# Refining a minibinder against trans-aconitate 2-methyltransferase

The starting design, a 66-residue minibinder with three helices and two strands, sat against the edge of a β-sheet in trans-aconitate 2-methyltransferase from Acetobacterium.

Target sequence: MEDWNVTLYRQFEKERAQPSIDLVNRIEGDSFKRIIDIGCGSGMSTLPLRNRFKEAEIFGADSSPSMLTQAKETVEDVTWLERDCSKPMDDLGQFDLIFSNAALQWFENQAKVIKNLSGMLLPKGLLAVQIPYFRR

Starting binder: QEDAVDIYLRLKELARAGATVTIILSKDEDGTYRISFSIENPTRDPDTIEAELRLLGIEDLRALRQ

Predicted structure:
Amino acid sequence: MEDWNVTLYRQFEKERAQPSIDLVNRIEGDSFKRIIDIGCGSGMSTLPLRNRFKEAEIFGADSSPSMLTQAKETVEDVTWLERDCSKPMDDLGQFDLIFSNAALQWFENQAKVIKNLSGMLLPKGLLAVQIPYFRR
Amino acid sequence: QEDAVDIYLRLKELARAGATVTIILSKDEDGTYRISFSIENPTRDPDTIEAELRLLGIEDLRALRQ
């Protein structure tokens, strides 16, 4: 625990843009070259990534074939993968940006998924995750 | 890696329905990890959340800019 920095970001209550745009805007830097969108659904969260990181190789992973069919119509120049993202994906190699917006709340073991994803980071890599609604 | 899981679990216990948790985890060139969290629209007072994090042994908290 002594080797990590913990920052609590206090949010003021105000209107927000689309959550995926908000998460992309929190990412600092423009040098990401190999990007994956975990739980990409119909590609709405992937579109801001494609728009911002124009030269990057972008992957979108989702377990739903019907959502991926829609995603192909939503965003160009993305490699779409039908995958159960709750399980290890080491065969995909490593990424310098791993992005997931409003997807991890549906997995049974969210902590394990975060651990698996962090292990897929290249040096200087960044994992950006936004999870709405912690319900009990 | 285990630190990120521990921090996530602690934040999850402090968050309530309607909150949004954002995690930014960066891996430095030397392989060390840096983790920042934010909680959007918390149903609990922020000072209470900060006090509970301190009770869990997280003593050096930094706020991100808005």
């Amino acid at each position: 625990m002594e080797d990590w920095n913990v920052t609590l970001y206090r949010q003021f209550e105000k209107e927000r843009a689309q959550p995926s745009i908000d998460l992309v805007n929190r990412i600092e830097g423009d040098s990401f070259k190999r990007i994956i969108d975990i739980g990409c659904g119909s590609g709405m969260s992937t579109l801001p990534l494609r728009n911002r990181f124009k030269e990057a190789e972008i992957f979108g992973a989702d377990s739903s074939p019907s959502m991926l069919t829609q995603a192909k119509e939503t965003v160009e120049d993305v490699t779409w993968l039908e995958r159960d993202c709750s399980k290890p994906m080491d065969d995909l190699g490593q990424f310098d940006l791993i992005f997931s917006n409003a997807a991890l709340q549906w997995f049974e073991n969210q902590a394990k998924v975060i651990k698996n994803l962090s292990g897929m980071l290249l040096p200087k890599g960044l994992l950006a995750v936004q999870i709405p609604y912690f319900r009990r | 890696q285990e630190d990120a899981v521990d921090i996530y679990l602690r934040l999850k216990e402090l968050a309530r329905a309607g909150a949004t948790v954002t995690i930014i985890l960066s891996k430095d060139e030397d392989g060390t990890y840096r983790i920042s969290f934010s909680i959007e629209n918390p149903t609990r007072d922020p000072d209470t959340i900060e006090a509970e994090l301190r009770l869990l042994g997280i003593e050096d908290l930094r706020a991100l800019r808005q």

The binder's first strand, from V21 to K27, paired through its backbone with target K124 to I131. Its first helix laid V5, Y8 and L9 against the target helix bearing Q110, A111, I114 and K115, while its second strand and later helices reached the target's N-terminal region. All structures were models, and computation alone decided whether a change raised, lowered or preserved binding.

Each step was compared with the reference, the best design up to that point. Substitutions are always in the binder, and target residues are identified as such.

## Step 1: L53A

L53, in the binder's second helix, only grazed target L8. With alanine there, predicted binding was unchanged, and the reference stayed. A53 made no lasting contact, and binder R62 and L64 lost their hold on target L8 and Y9, suggesting that this flank contributed little.

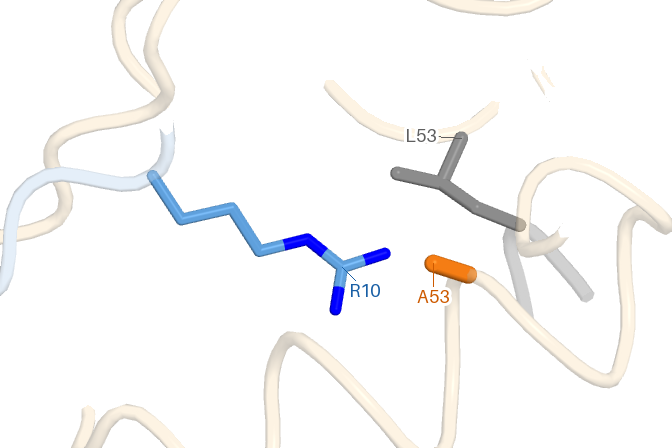
L53A near target R10, with the old side chain gray, the new one orange and target residues blue. Here and below, any dashes link polar atoms that lie close in one sampled model; the description keeps to bonds found in a majority of the models.

## Step 2: I23A + R62E + A63E + L64V

I23 made a backbone hydrogen bond to target V129. In the third helix, R62 met target T7 and L8, A63 brushed target L8, and L64 rested on target Y9.

Predicted affinity was lower, and the set was dropped. A23 kept the backbone bond, but the other new residues were disengaged, and binder Y8 and L25 lost target A111 and S118. These losses may have added up, though no substitution could be singled out.

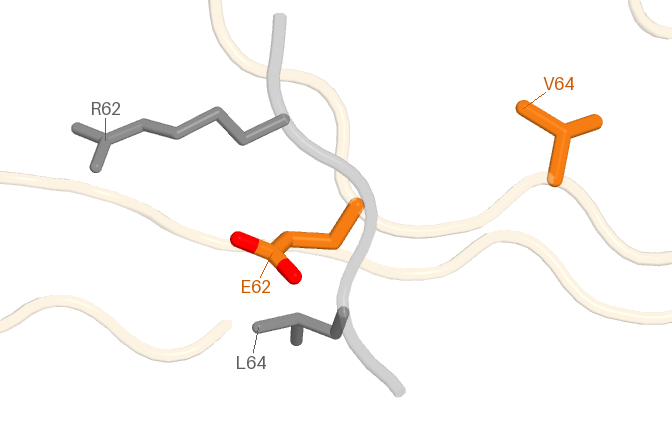
R62E + L64V, with no target residue close enough to draw.

## Step 3: E40W

E40, on the second strand, formed a salt bridge with target R16 but also lay near the like charge of target D22. The substitution left predicted binding unchanged and was not kept. W40 leaned against target E13 instead; giving up an attraction and a repulsion together may have roughly balanced out.

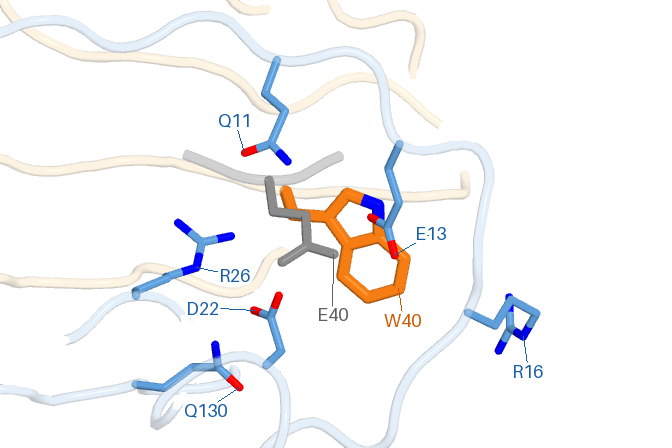
E40W with target Q11, E13, R16, D22 and R26.

## Step 4: K12A + E40K + L53F + L61Q

K12, in the first helix, lightly touched target Q110 and F134. E40 paired with target R16, L53 grazed target L8, and L61 had no regular partner.

Predicted binding held level, so the reference stood. The binder moved, gaining hydrogen bonds from its Q1 to target K115 and S118 while losing contact with target W4 and V6. A12 skimmed target Q110 and I131, and the other new residues found no partners. Gains and losses perhaps cancelled.

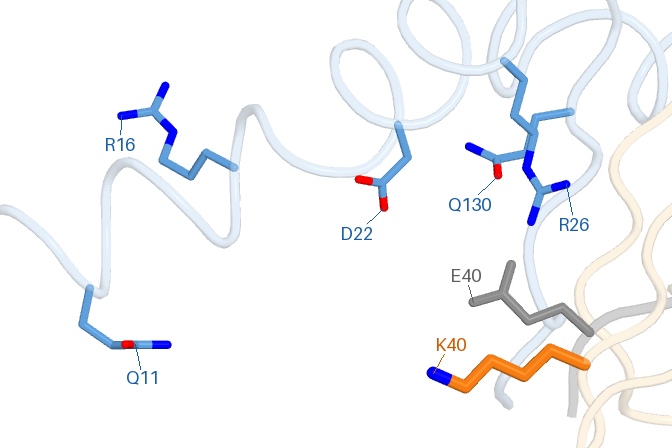
E40K with target Q11, R16, D22, R26 and Q130.

## Step 5: K12A

Here the lysine at the fringe of target Q110 and F134 was replaced on its own. Predicted affinity was higher, and this design became the reference.

A12 itself hardly met the target, but its neighbours in the helix did: Y8 reached target V129, L9 target Q110, and A15 target I131. Some contacts went, including the backbone bond from binder A19 to target Y133. Removing a flexible side chain that made no firm interaction probably let the helix settle better, a benefit apparently masked in step 4.

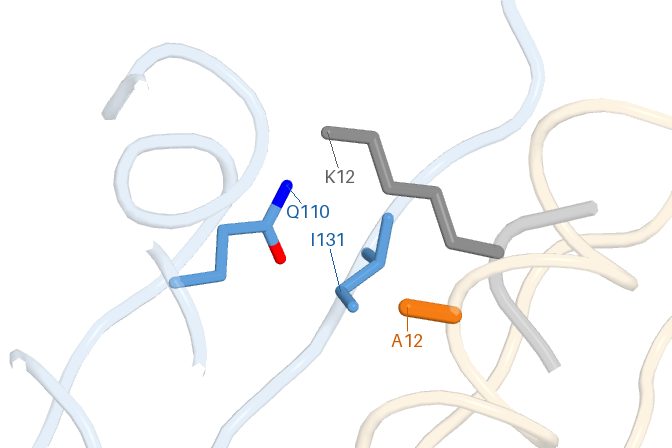
K12A with target Q110 and I131.

## Step 6: K27G + E29I + S38D + R62Q

K27 lay against target L121, hydrogen-bonded to its backbone, and paired main chain to main chain with target K124 and G125. E29 formed a salt bridge with target K124, S38 hydrogen-bonded to target R26, and R62 was now free of the target.

The combination reduced predicted binding and was discarded. In a shifted pose, G27 kept only the backbone pairing, and I29 touched target K124 without the charge pairing. D38 gained a salt bridge to target R26, but binder E40 lost its own. Weaker anchoring at the end of the first strand was a plausible cause.

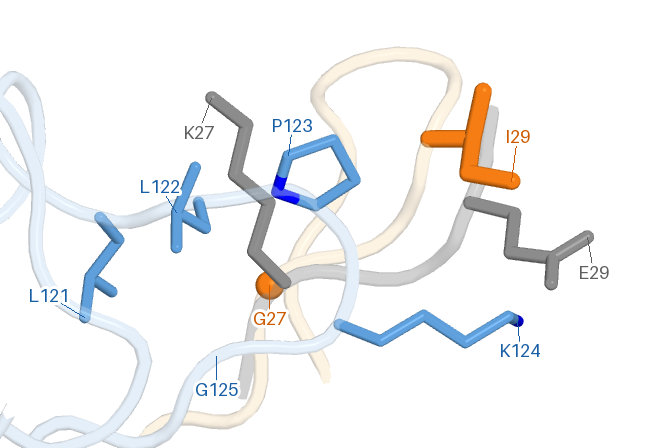
K27G + E29I with target L121 through G125.

## Step 7: G18A + E29D + F37Y + P42L

G18 brushed target Y133, E29 paired with target K124, F37 rested on target L8, and P42 had no partner. No change in predicted binding followed, and the reference remained.

The binder repositioned, with A18 still near target Y133 and Y37 and L42 out of contact. The shorter D29 touched target K124 without a salt bridge, so that charge pair seemed dispensable.

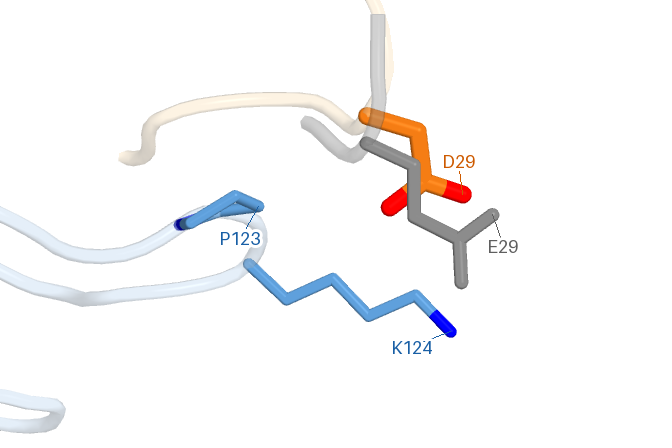
E29D with target P123 and K124.

## Step 8: I35L

I35, on the second strand, lay against target V6. Leucine left predicted affinity where it was and was not adopted. L35 made backbone hydrogen bonds to target N5 and T7, while binder Y8 lost target V129, apparently an even exchange.

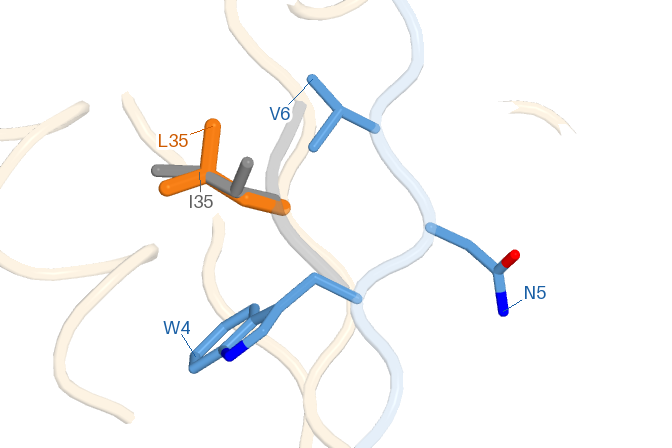
I35L with target W4, N5 and V6.

## Step 9: V5A + K27E + I35D + E40P

V5 sat against target A111 and K115, K27 held the target loop at L121, and I35 touched target V6. E40, in this reference, paired with target R26 near the acidic target E13 and D22.

Predicted affinity was far lower, and the set was rejected. No bound arrangement could be modelled reliably, so there were no contacts to interpret. On general grounds, proline in a strand, aspartate at a hydrophobic position, a reversed charge and a trimmed valine could each have done harm.

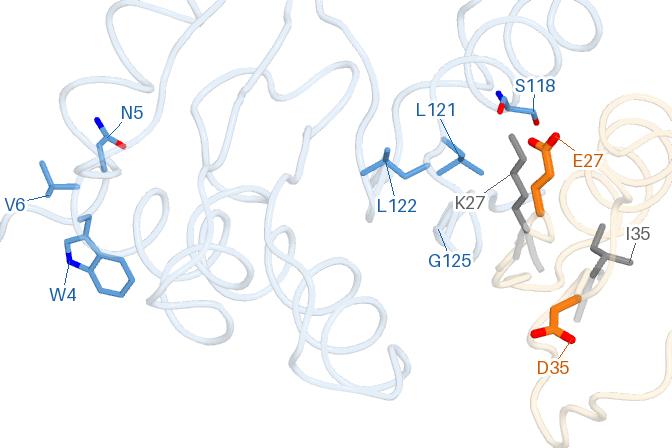
K27E + I35D with target W4, N5, V6, S118, L121 and G125.

## Step 10: T22D

T22, on the pairing strand, touched target R26 and hydrogen-bonded to target Q130. Predicted binding was unchanged, leaving the reference in place. D22 kept those interactions, reached target L23 and added a salt bridge to target R26. The cost of stripping water from a carboxylate may have offset the new attraction.

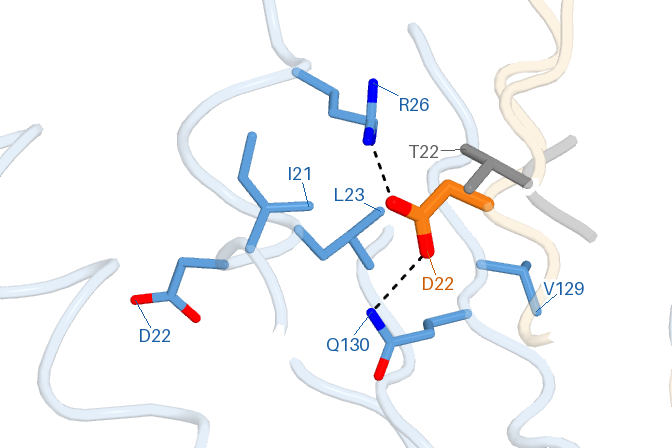
T22D with target D22, L23, R26, V129 and Q130.

## Step 11: A4Q + K27M + I49V + E50I

A4 lay against target W4, K27 bonded to the backbone of target L121, I49 had no partner, and E50 formed a salt bridge with target R10.

This set gave lower predicted affinity and was not retained. The binder shifted, with Q4 just reaching target S118, V49 still free and I50 against target W4. M27 lay along target L121 and L122 but could not donate lysine's hydrogen bond. Losing that bond, the salt bridge or both may have outweighed the new packing.

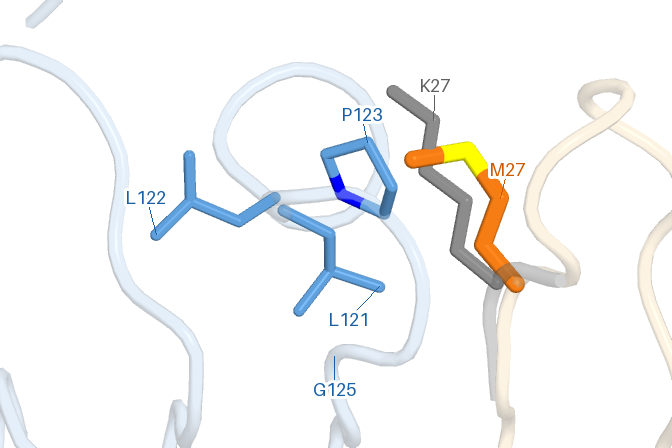
K27M with target L121, L122, P123 and G125.

## Step 12: T22D + I23A + F37K + N41Y

T22 met target R26 and Q130, and I23 paired with target V129. On the second strand, F37 rested on target L8 and N41 skimmed target E13.

Predicted binding was improved, and all four substitutions entered the reference. D22 again formed a salt bridge with target R26, and A23 kept its backbone bond. K37 bonded to the backbone of target R26 and paired with target E28, while Y41 hydrogen-bonded to target Q130. In the altered pose, binder Y8 reached target L104 and K27 bonded to the backbone of target S118, though L9 lost its contacts.

The polar network around target R26 and Q130 probably helped. Since T22D alone had been neutral, the gain seemed to need at least one of the other substitutions.

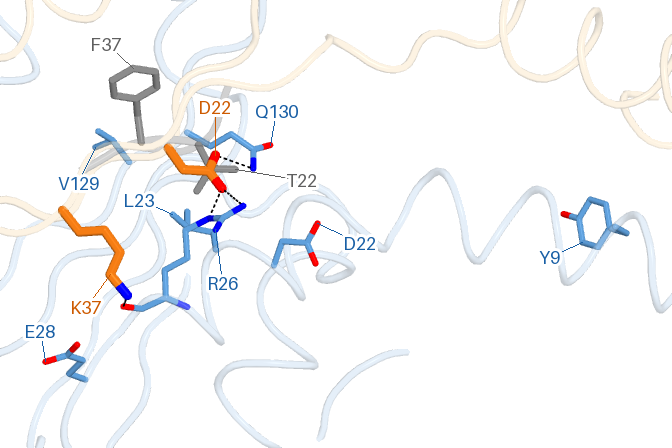
T22D + F37K with target L23, R26, E28, V129 and Q130.

## Step 13: I24W

I24, midway along the pairing strand, was tucked against target R26, L126 and A128. With tryptophan, predicted affinity was much lower, and the reference was kept. No convincing complex emerged. Most likely the indole was too large for this space and prevented the strands from pairing.

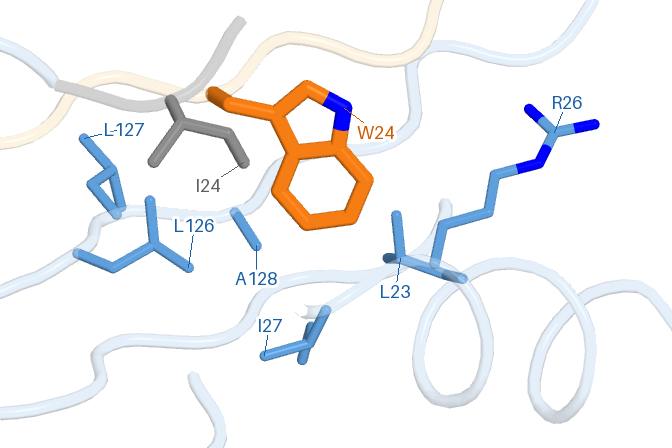
I24W with target L23, R26, I27, L126, L127 and A128.

## Step 14: G18L + I39W + I49M + L61F

G18 grazed target Y133, I39 lay against target R26, I49 now touched target F12, and L61 remained free. Predicted binding was sharply reduced, and none of these was carried forward.

L18 still only brushed the target, and M49 and F61 made no lasting contact. W39 stayed against target R26, but binder I24 and K37 both lost that arginine. Crowding by the tryptophan was a reasonable suspect, although it was never tested alone.

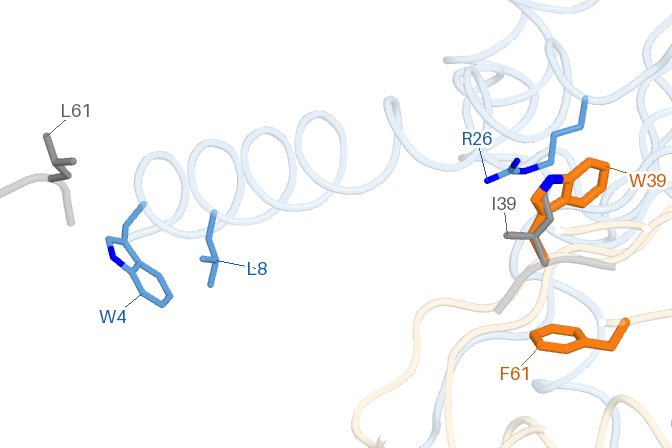
I39W + L61F with target W4, L8 and R26.

## Step 15: A12R + S26V + Y33F + R62N

A12 skimmed target I131, and S26 target G125 and L126. Y33 lay against target S118 and L121 and hydrogen-bonded to the S118 backbone, while R62 had no partner.

The result was higher predicted affinity and a new reference. R12 hydrogen-bonded to target Q110, which the original lysine had not done, so a long side chain seemed acceptable here if it found a partner. V26, well suited to a strand, fitted against target K124 and L126. F33 kept the ring's packing without the hydrogen bond, and N62 stayed free. R12 and V26 were the likeliest contributors, though neither was isolated.

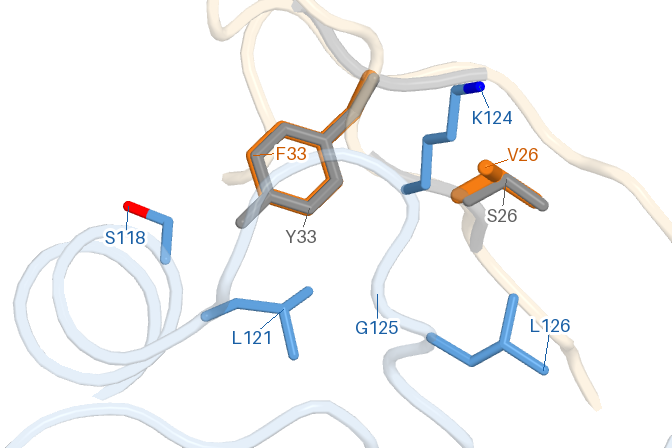
Y33F + S26V with target S118, L121, K124, G125 and L126.

## Step 16: P42A

P42, in the loop after the second strand, did not engage the target. Predicted binding was unchanged, and proline was retained. A42 made no contact either, as expected of a position outside the interface.

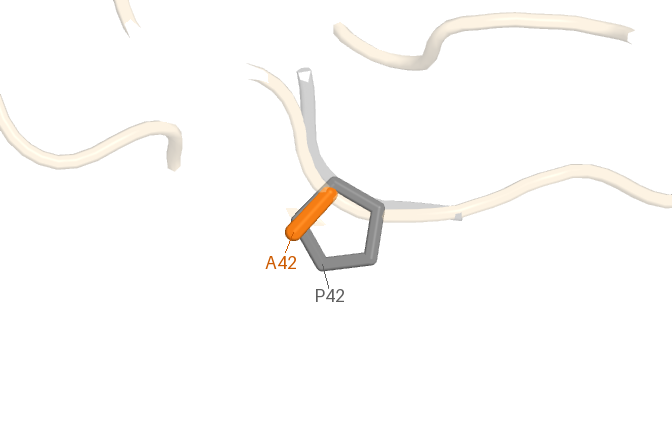
P42A, with no target residue near enough to show.

## Step 17: Y8Q + R16K + D28S + F33Y

Y8 nestled among target L104, Q110, I114 and I131 and hydrogen-bonded to Q110. R16 and D28 brushed target Y133 and P123, respectively, and F33 lay against target S118 and L121.

Predicted affinity was far lower, so the reference stood. Q8 touched only target A111, and binder V5 came away from the target helix. K16 was free, S28 grazed target K124, and Y33 regained its bond to target S118. Because earlier references had carried Y33, and positions 16 and 28 were marginal, losing the Y8 ring was the most probable cause.

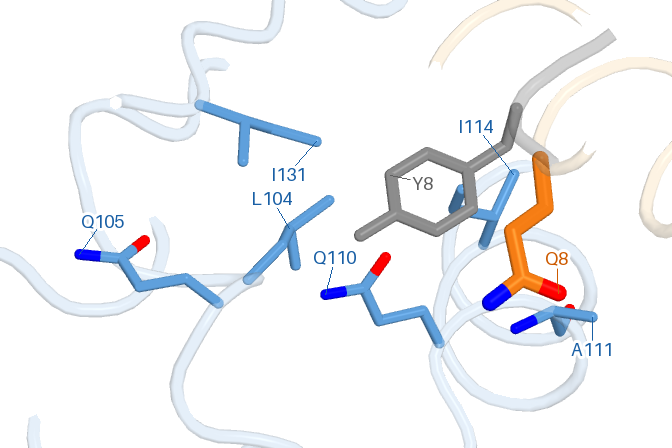
Y8Q with target L104, Q105, Q110, A111, I114 and I131.

## The final design

The best design came from step 15 and had far higher predicted affinity than the start, with a confidently modelled interface. Its net changes were K12R + T22D + I23A + S26V + Y33F + F37K + N41Y + R62N.

Final binder: QEDAVDIYLRLRELARAGATVDAILVKDEDGTFRISKSIEYPTRDPDTIEAELRLLGIEDLNALRQ

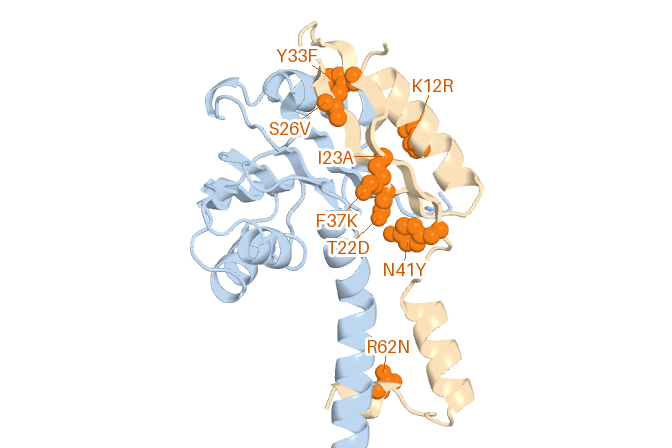
The final complex, with the target pale blue, the binder pale orange and side chains that differ from the start as orange spheres.

## What this target wants from a binder

The predictions favored a binder strand paired with target K124 to I131, carrying compact hydrophobic side chains at positions 24 and 26 and a lysine at 27 to reach the backbone of target S118 and L121. Beside it, they favored V5 and an aromatic Y8 against the patch around target I114, and a ring at 33 against target L121. Position 12 did better with alanine than with lysine, and the best design placed an arginine there, bonded to target Q110.

Around target R26, E28 and Q130, the models preferred complementary polar groups, supplied together by binder D22, K37 and Y41, with I39 alongside. Binder positions 40, 42 and 53 tolerated the single substitutions tried.

The clearest thing to avoid was a bulky side chain at 24. Enlarging I39, removing the Y8 ring and replacing K27 also accompanied lower predicted affinity, although each was seen only in combination with other substitutions.